# Fitting a Helical Minibinder to a Pathogenicity Island Protein

An arginine projected from a helix of the target, a pathogenicity island protein, and offered a binder a positive charge to pair with, hydrogen-bond donors and a long stem to pack against. Other arginines stood nearby, while a separate helix presented a largely hydrophobic face. The 79-residue minibinder spanned both surfaces.

Target sequence: MTITIEKELTNDHIRVLNVLRNTKHEIITKQNIFNQLNVEFNRNNDRWLRNTINSLVVDYGYPIGYSYKKDARGYFMVKSEEQKELALRSIKRHIEGSLKRYEALKKTEI

Starting binder sequence: MSEIERQIRRLRGEQNSLYNQLEALFEQDPDFDQKATMYDMLFLVYSGRAGGNAREKREIGEQMIEVLDQLLERIEALW

This is the structural model for those sequences.
């Protein structure tokens, strides 16, 4: 028997989700999120934010993307198929670059 | 939600878990750059600059590369 009772958002999830939902920016930076949450921008809080957003996506199904564009790095709620494709292309390109670098280093050992 | 999209969500969770594990090992190093990203840490591992716990870091790095490869494959399948 499966009981689905953990669908309640925590306070941390609600705070972050509200920032992402209410922003007037198409893409909101991590710095701006921290400013709105009144939280210092440091490694511990960056990890906390990353884990909270990952949980919103994985555990709760919220469609949150990340943009790696040089002039627009940050998070956004995916509201259309066009934004979904943009988010996926951005992630794909970033992963491709990283894997190619890894393979190049692997081939040059010695 | 499609099966491929479900798989992407699962893989994003796995990636995040591995990132946390790799970060925890690097934070044990006294000279760890507090601004290092996941990709910075992967680069250090595979360029032979892992520092402490190098074997564990390489093991996590290999798992991360596998997850990233699967993520790429699943994203390409949507197109």
């Amino acid at each position: 028997m499966t009981i689905t009772i953990e669908k309640e958002l925590t306070n941390d999830h609600i705070r972050v989700l509200n920032v992402l939902r209410n922003t007037k920016h198409e893409i909101i930076t991590k710095q701006n999120i921290f400013n709105q949450l009144n939280v210092e921008f440091n490694r511990n809080n960056d990890r906390w934010l990353r884990n909270t957003i990952n949980s919103l996506v994985v555990d709760y199904g919220y469609p949150i993307g990340y943009s790696y564009k040089k002039d627009a790095r940050g998070y956004f709620m995916v509201k259309s198929e066009e934004q979904k494709e943009l988010a996926l292309r951005s992630i794909k390109r970033h992963i491709e670059g990283s894997l190619k670098r890894y393979e190049a280093l692997k081939k040059t050992e010695i | 939600m499609s099966e491929i999209e479900r798989q992407i969500r699962r893989l994003r969770g796995e990636q995040n878990s591995l990132y946390n594990q790799l970060e925890a090992l690097f934070e044990q190093d006294p000279d760890f750059d507090q601004k290092a990203t996941m990709y910075d840490m992967l680069f250090l591992v595979y360029s032979g600059r892992a520092g402490g716990n190098a074997r564990e870091k390489r093991e996590i790095g290999e798992q991360m590369i596998e997850v990233l490869d699967q993520l790429l494959e699943r994203i390409e399948a949507l197109w």

All structures and effects on binding described here were computed predictions, and none was measured. Each variant was made from, and compared with, the best design so far, called the template.

## The hydrophobic face and binder helix 1

The variant with S17->N, Y46->F and L68->F was predicted to bind far worse than the starting template. Binder Y46 had rested against target Y102 and binder L68 against target I95, while S17 had no steady partner. The variant could not be placed reliably on the target. A rigid ring may have fitted poorly in the leucine's space, but the mutations were not separated.

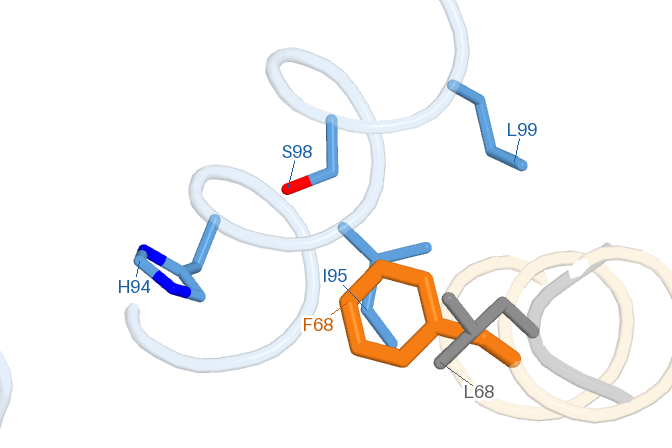
Binder L68->F, laid onto the template's pose, with the old side chain gray, the new one orange and target H94, I95, S98 and L99 blue. Only one of the repeated predictions is pictured each time, with dashes for its possible hydrogen bonds; a bond that most other predictions lack is treated as absent in the text.

The computed estimate was that R12->L greatly strengthened binding, and this variant became the template. In binder helix 1, the arginine had lain against target V57 and hydrogen-bonded to the backbone of target I64. Leucine kept only a backbone hydrogen bond with target N54, and the distant binder W79 shifted from target R89 to E85. These contacts did not explain the gain. Possibly leucine avoided the cost of stripping water from a charged group.

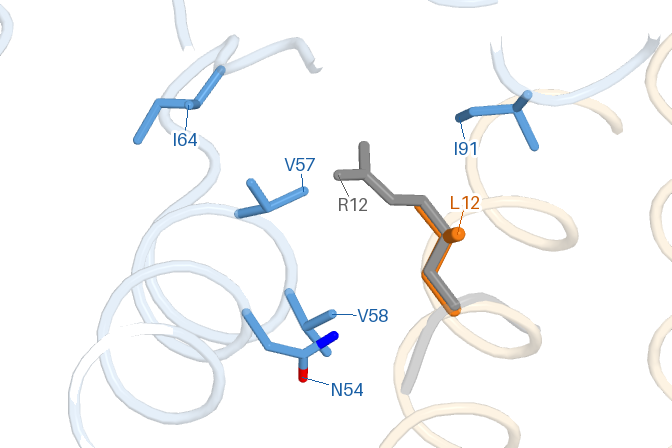
Binder R12->L beside target N54, V57, V58, I64 and I91.

## The charged ends of the interface

Following E27->W, the target was expected to be bound far less well than by the template. The glutamate, late in binder helix 1, had formed a salt bridge with target R47, whereas tryptophan leaned on target R43. Backbone hydrogen bonds from binder L12 to target N54 and binder A36 to target R43 also disappeared, suggesting that the bulky ring disturbed the binder's seating.

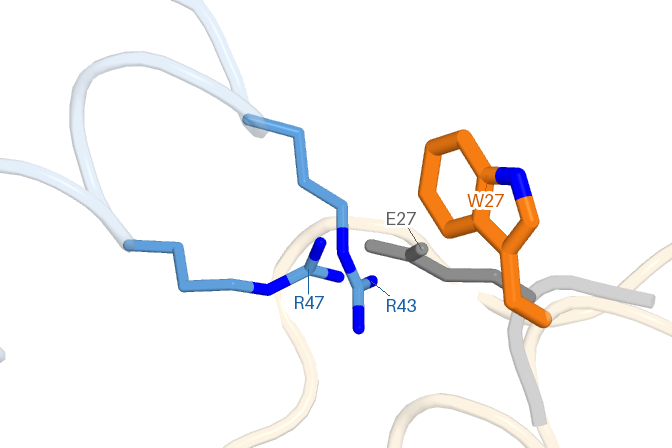
Binder E27->W with target R43 and R47.

For L72->K, in binder helix 3, predicted affinity was about level, and the template stayed. Lysine lay against target K92 and E96, as leucine had, and also reached L99. Its methylene chain apparently stood in for leucine, as it often can where the charged tip has access to water.

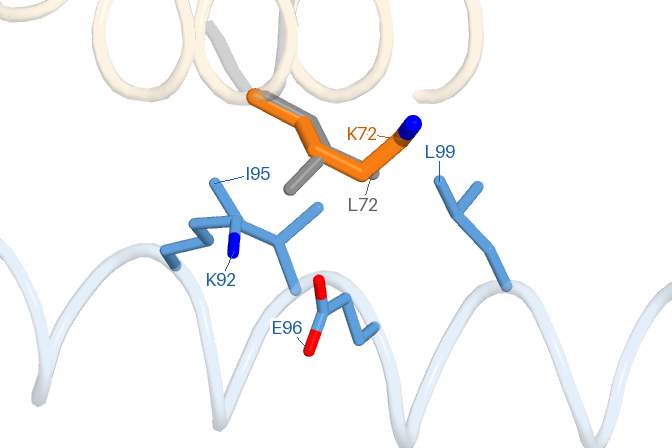
Binder L72->K among target K92, I95, E96 and L99.

The variant combining E5->D and E76->D bound about equally in the prediction and was not kept. In binder helix 1, the shorter acid preserved the salt bridge to target K84. In helix 3, binder E76 had touched target K92 while lying near the like charge of target E96; aspartate formed a salt bridge with K92 instead. Binder L68 also gained contact with target L99, yet the tidier pairing brought no net advantage.

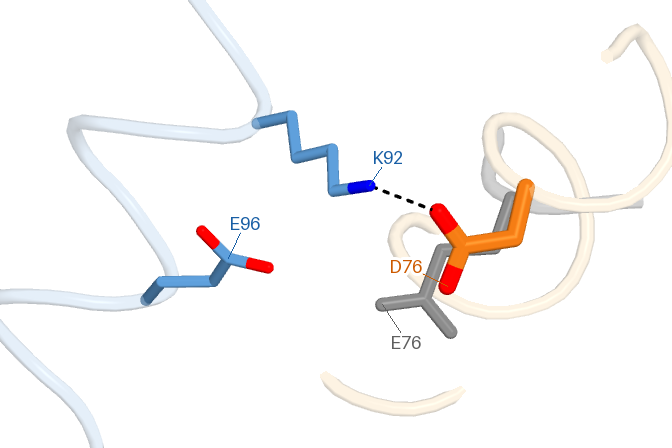
Binder E76->D near target K92 and E96.

## The arginine cluster and its partners

The model suggested that Y19->D, E23->P and Y46->L together severely weakened binding. In the template, binder Y19 lay against target R50, binder E23 formed salt bridges with target R43, R47 and R50, and binder Y46 covered target Y102 and L105. No dependable arrangement emerged for the variant. Proline was a plausible cause, since it removed the charge and cannot donate a helical backbone hydrogen bond, but two aromatic rings were lost as well.

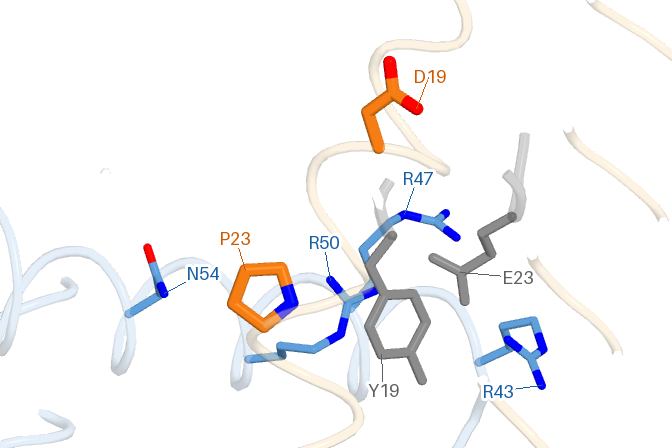
Binder E23->P and Y19->D, laid onto the template's pose, with target R43, R47, R50 and N54.

After E5->K, E27->S and L68->S, the target was predicted to be held far more weakly, and the binder's position became uncertain. The mutations removed the acids that had paired with target K84 and R47 and put a small polar group in place of the leucine against target I95. Repulsion between binder K5 and target K84 and the loss of hydrophobic cover could both have contributed.

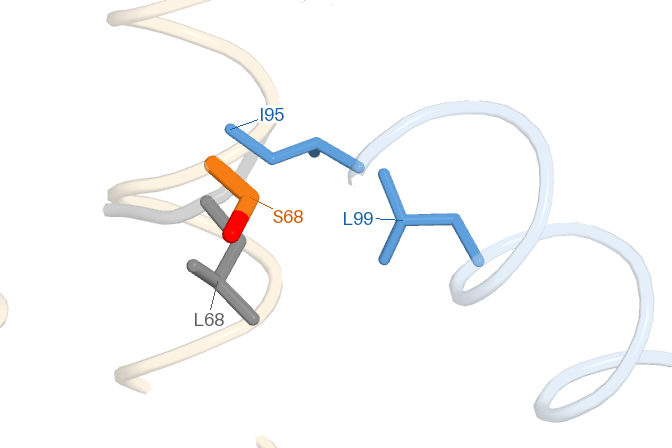
Binder L68->S with target I95 and L99.

With N20->G and E23->D, computed affinity fell sharply. Binder N20 had hydrogen-bonded to target R50 and N51, one helical turn from the salt bridges of binder E23, and the variant gave no trustworthy complex. Glycine has no side chain to make such bonds and tends to loosen helices, while aspartate keeps the charge but shortens its reach. Preserving charge alone was evidently not enough.

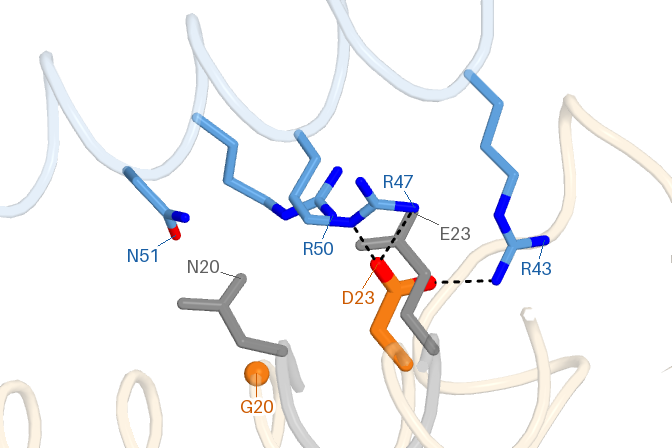
Binder E23->D and N20->G with target R43, R47, R50 and N51.

## Polar borders of the hydrophobic face

The D69->K variant was predicted to bind better and became the template. In binder helix 3, aspartate had only grazed target L99. Lysine lay along that leucine and formed a salt bridge with target E103, while binder W79 traded target E85 for K92. The longer side chain probably suited a hydrophobic patch with an acid just beyond it.

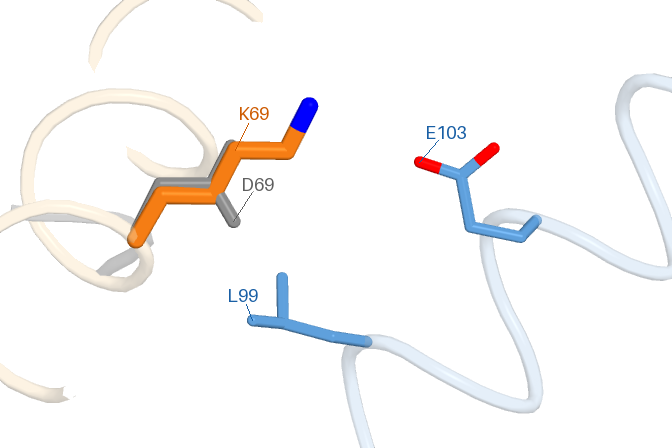
Binder D69->K beside target L99 and E103.

The expectation from modelling was that Y39->D with W79->Q strengthened binding, and both were carried forward. In binder helix 2, tyrosine had rested on target H94 and S98; aspartate hydrogen-bonded to both and added a salt bridge with target R101. At the binder's C terminus, glutamine gave up tryptophan's contacts with target L88, R89 and K92, and binder I75 lost touch with target I91. The new polar network seemed the likelier source of the gain, although neither mutation was tested alone.

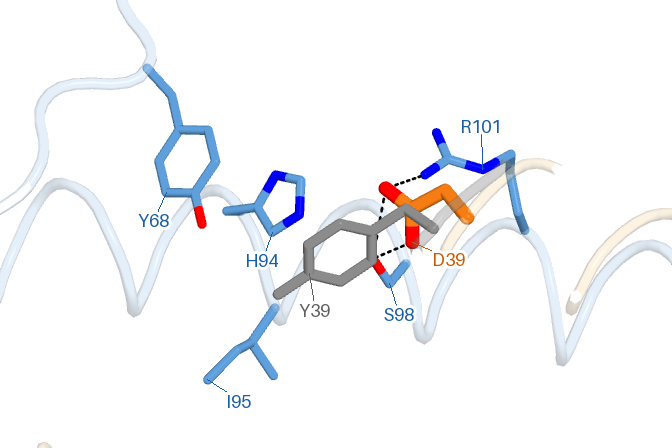
Binder Y39->D with target Y68, H94, I95, S98 and R101.

## The binder's loop and C-terminal region

Following E27->Q and K35->R, the target was expected to be bound about as well as by the template, which was retained. Glutamine lost the salt bridge to target R47 and merely brushed R43 and R47. Binder loop position 35 stayed at the fringe of target R43, and binder Q79 gained a hydrogen bond to target K92. Unless something compensated, the bridge was dispensable, which pointed to bulk as the trouble with the earlier tryptophan at binder position 27.

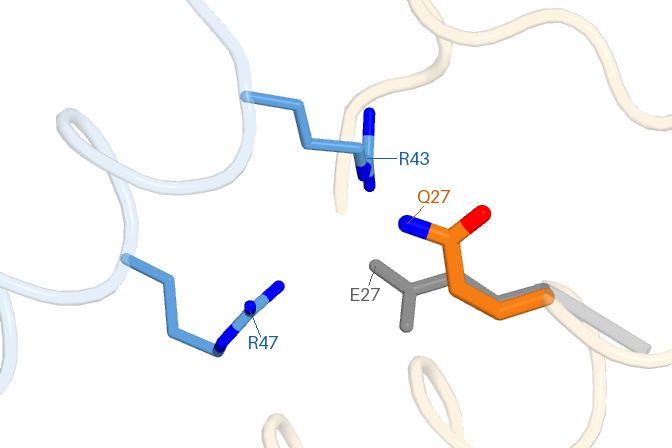
Binder E27->Q near target R43 and R47.

For Y46->F, L72->K and Q79->E, predicted affinity rose, and all three entered the template. Binder F46 still covered target Y102 and L105 without the hydroxyl, and binder K72 kept the contacts with target K92 and E96. Binder E79 made a new salt bridge with target K92. Nearby, binder I75 regained target I91 and binder L78 left target L88. Since L72->K had been neutral alone, the terminal salt bridge was a reasonable, though unproven, explanation.

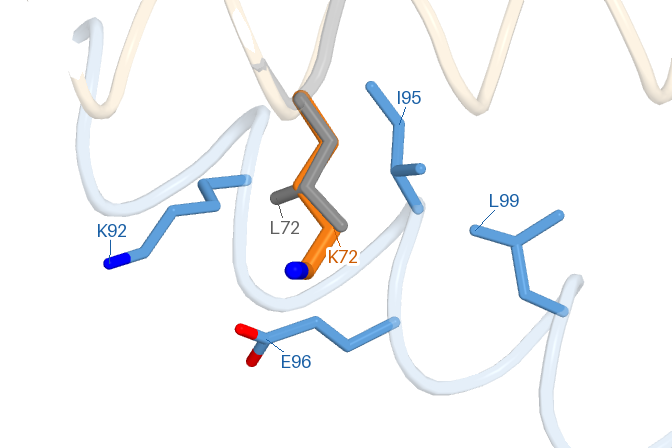
Binder L72->K with target K92, I95, E96 and L99.

The F32->L variant bound about equally in the model and was set aside. The smaller loop residue hardly reached target R43, against which phenylalanine had rested. Binder D33 gained a backbone hydrogen bond to that arginine, while binder E23 lost its packing there and approached the like charge of target D46. Binder R9 also shifted toward target V58. These small changes may have cancelled.

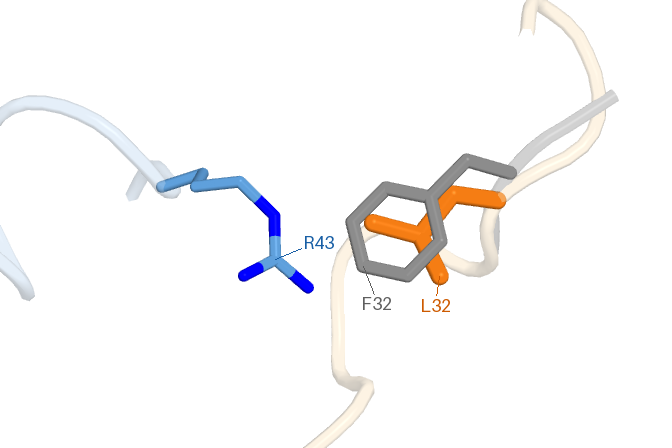
Binder F32->L beside target R43.

## Around target N54 and Y102

By the computed estimate, L12->Y, G13->A and I65->Y greatly weakened binding. In helix 1, binder Y12 settled against target N54 and V57 without the earlier backbone hydrogen bond, and binder A13 pressed on target V58, which glycine had only skimmed. In helix 3, binder Y65 kept isoleucine's contacts with target L99 and Y102 and added packing and a hydrogen bond to target E103. The contacts gave no clear reason for so large a loss, though three larger side chains may have crowded the interface.

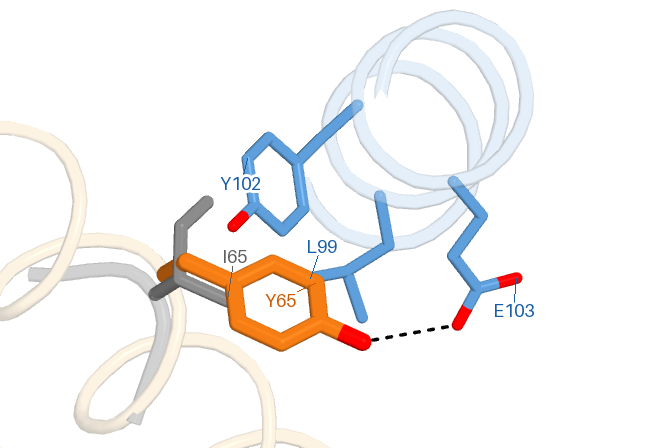
Binder I65->Y with target L99, Y102 and E103.

After N16->Q and L68->K, the target was predicted to be bound less well than by the template. Binder N16 had hydrogen-bonded to target R50 and N51; glutamine kept only the bond to N51, and binder L12 lost its backbone bond to target N54. Binder K68 still touched target I95 and reached S98, but brought a charge to a hydrophobic spot. Either mutation could have been responsible.

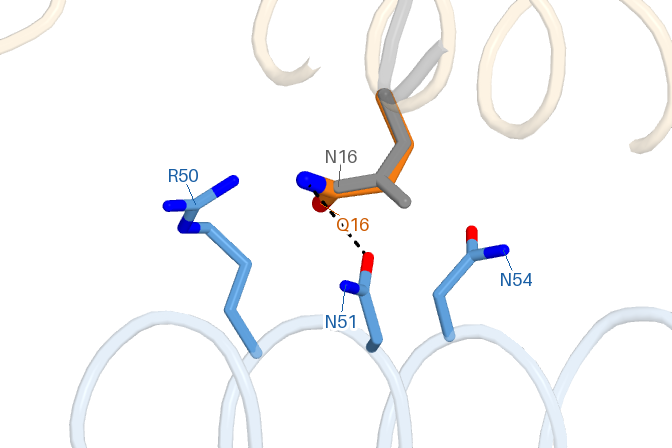
Binder N16->Q with target R50, N51 and N54.

With N16->H alone, modelled affinity dropped, and the template stood. Histidine lay against target R50, N51 and N54 and hydrogen-bonded to N51. As with glutamine, the hydrogen bond to target R50 vanished, along with that between binder L12 and target N54. The compact amide of asparagine appeared to fit this polar site better than either larger group.

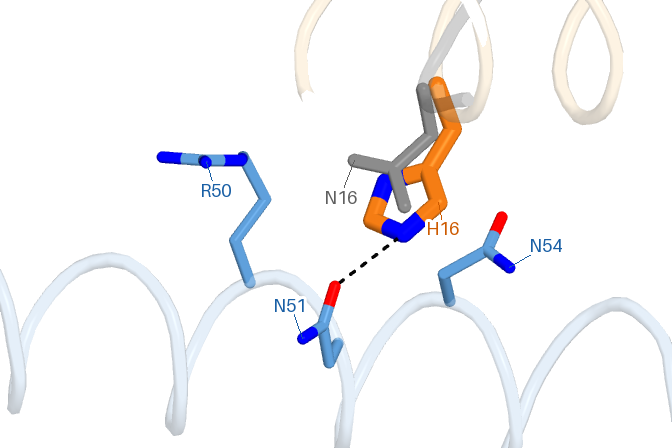
Binder N16->H with target R50, N51 and N54.

## The whole interface

The best design carried R12->L, Y39->D, Y46->F, D69->K, L72->K and W79->E, and was predicted to bind far better than the start, with a confidently modelled interface.

Final binder sequence: MSEIERQIRRLLGEQNSLYNQLEALFEQDPDFDQKATMDDMLFLVFSGRAGGNAREKREIGEQMIEVLKQLKERIEALE

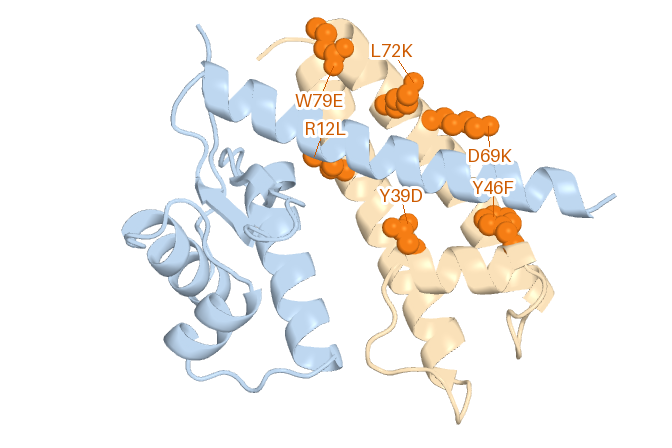
The final complex, with the target pale blue, the binder pale orange and the side chains that differ from the start as orange spheres.

Opposite target R43, R47, R50 and N51, the predictions favored keeping binder N16, N20 and E23, with Y19 alongside and leucine rather than arginine at position 12. Along the target's hydrophobic face, from L88 to L105, the favored design placed nonpolar binder residues F43, F46, I65, L68, L71 and I75. At the borders, the predictions favored complementary charges: binder D39 by target R101 and binder E79 by target K92, both introduced with other mutations, and binder K69 over target L99, although its salt bridge to target E103 was absent from the final model.

Binder positions 5, 27, 32, 35 and 76 tolerated modest substitutions, and 72 accepted leucine or lysine. The predictions argued against larger residues at binder position 16 and tryptophan at 27. On the weaker evidence of combined mutations, they also disfavored glycine or proline opposite the arginines, replacing binder L68, and enlarging binder positions 12, 13 and 65 together.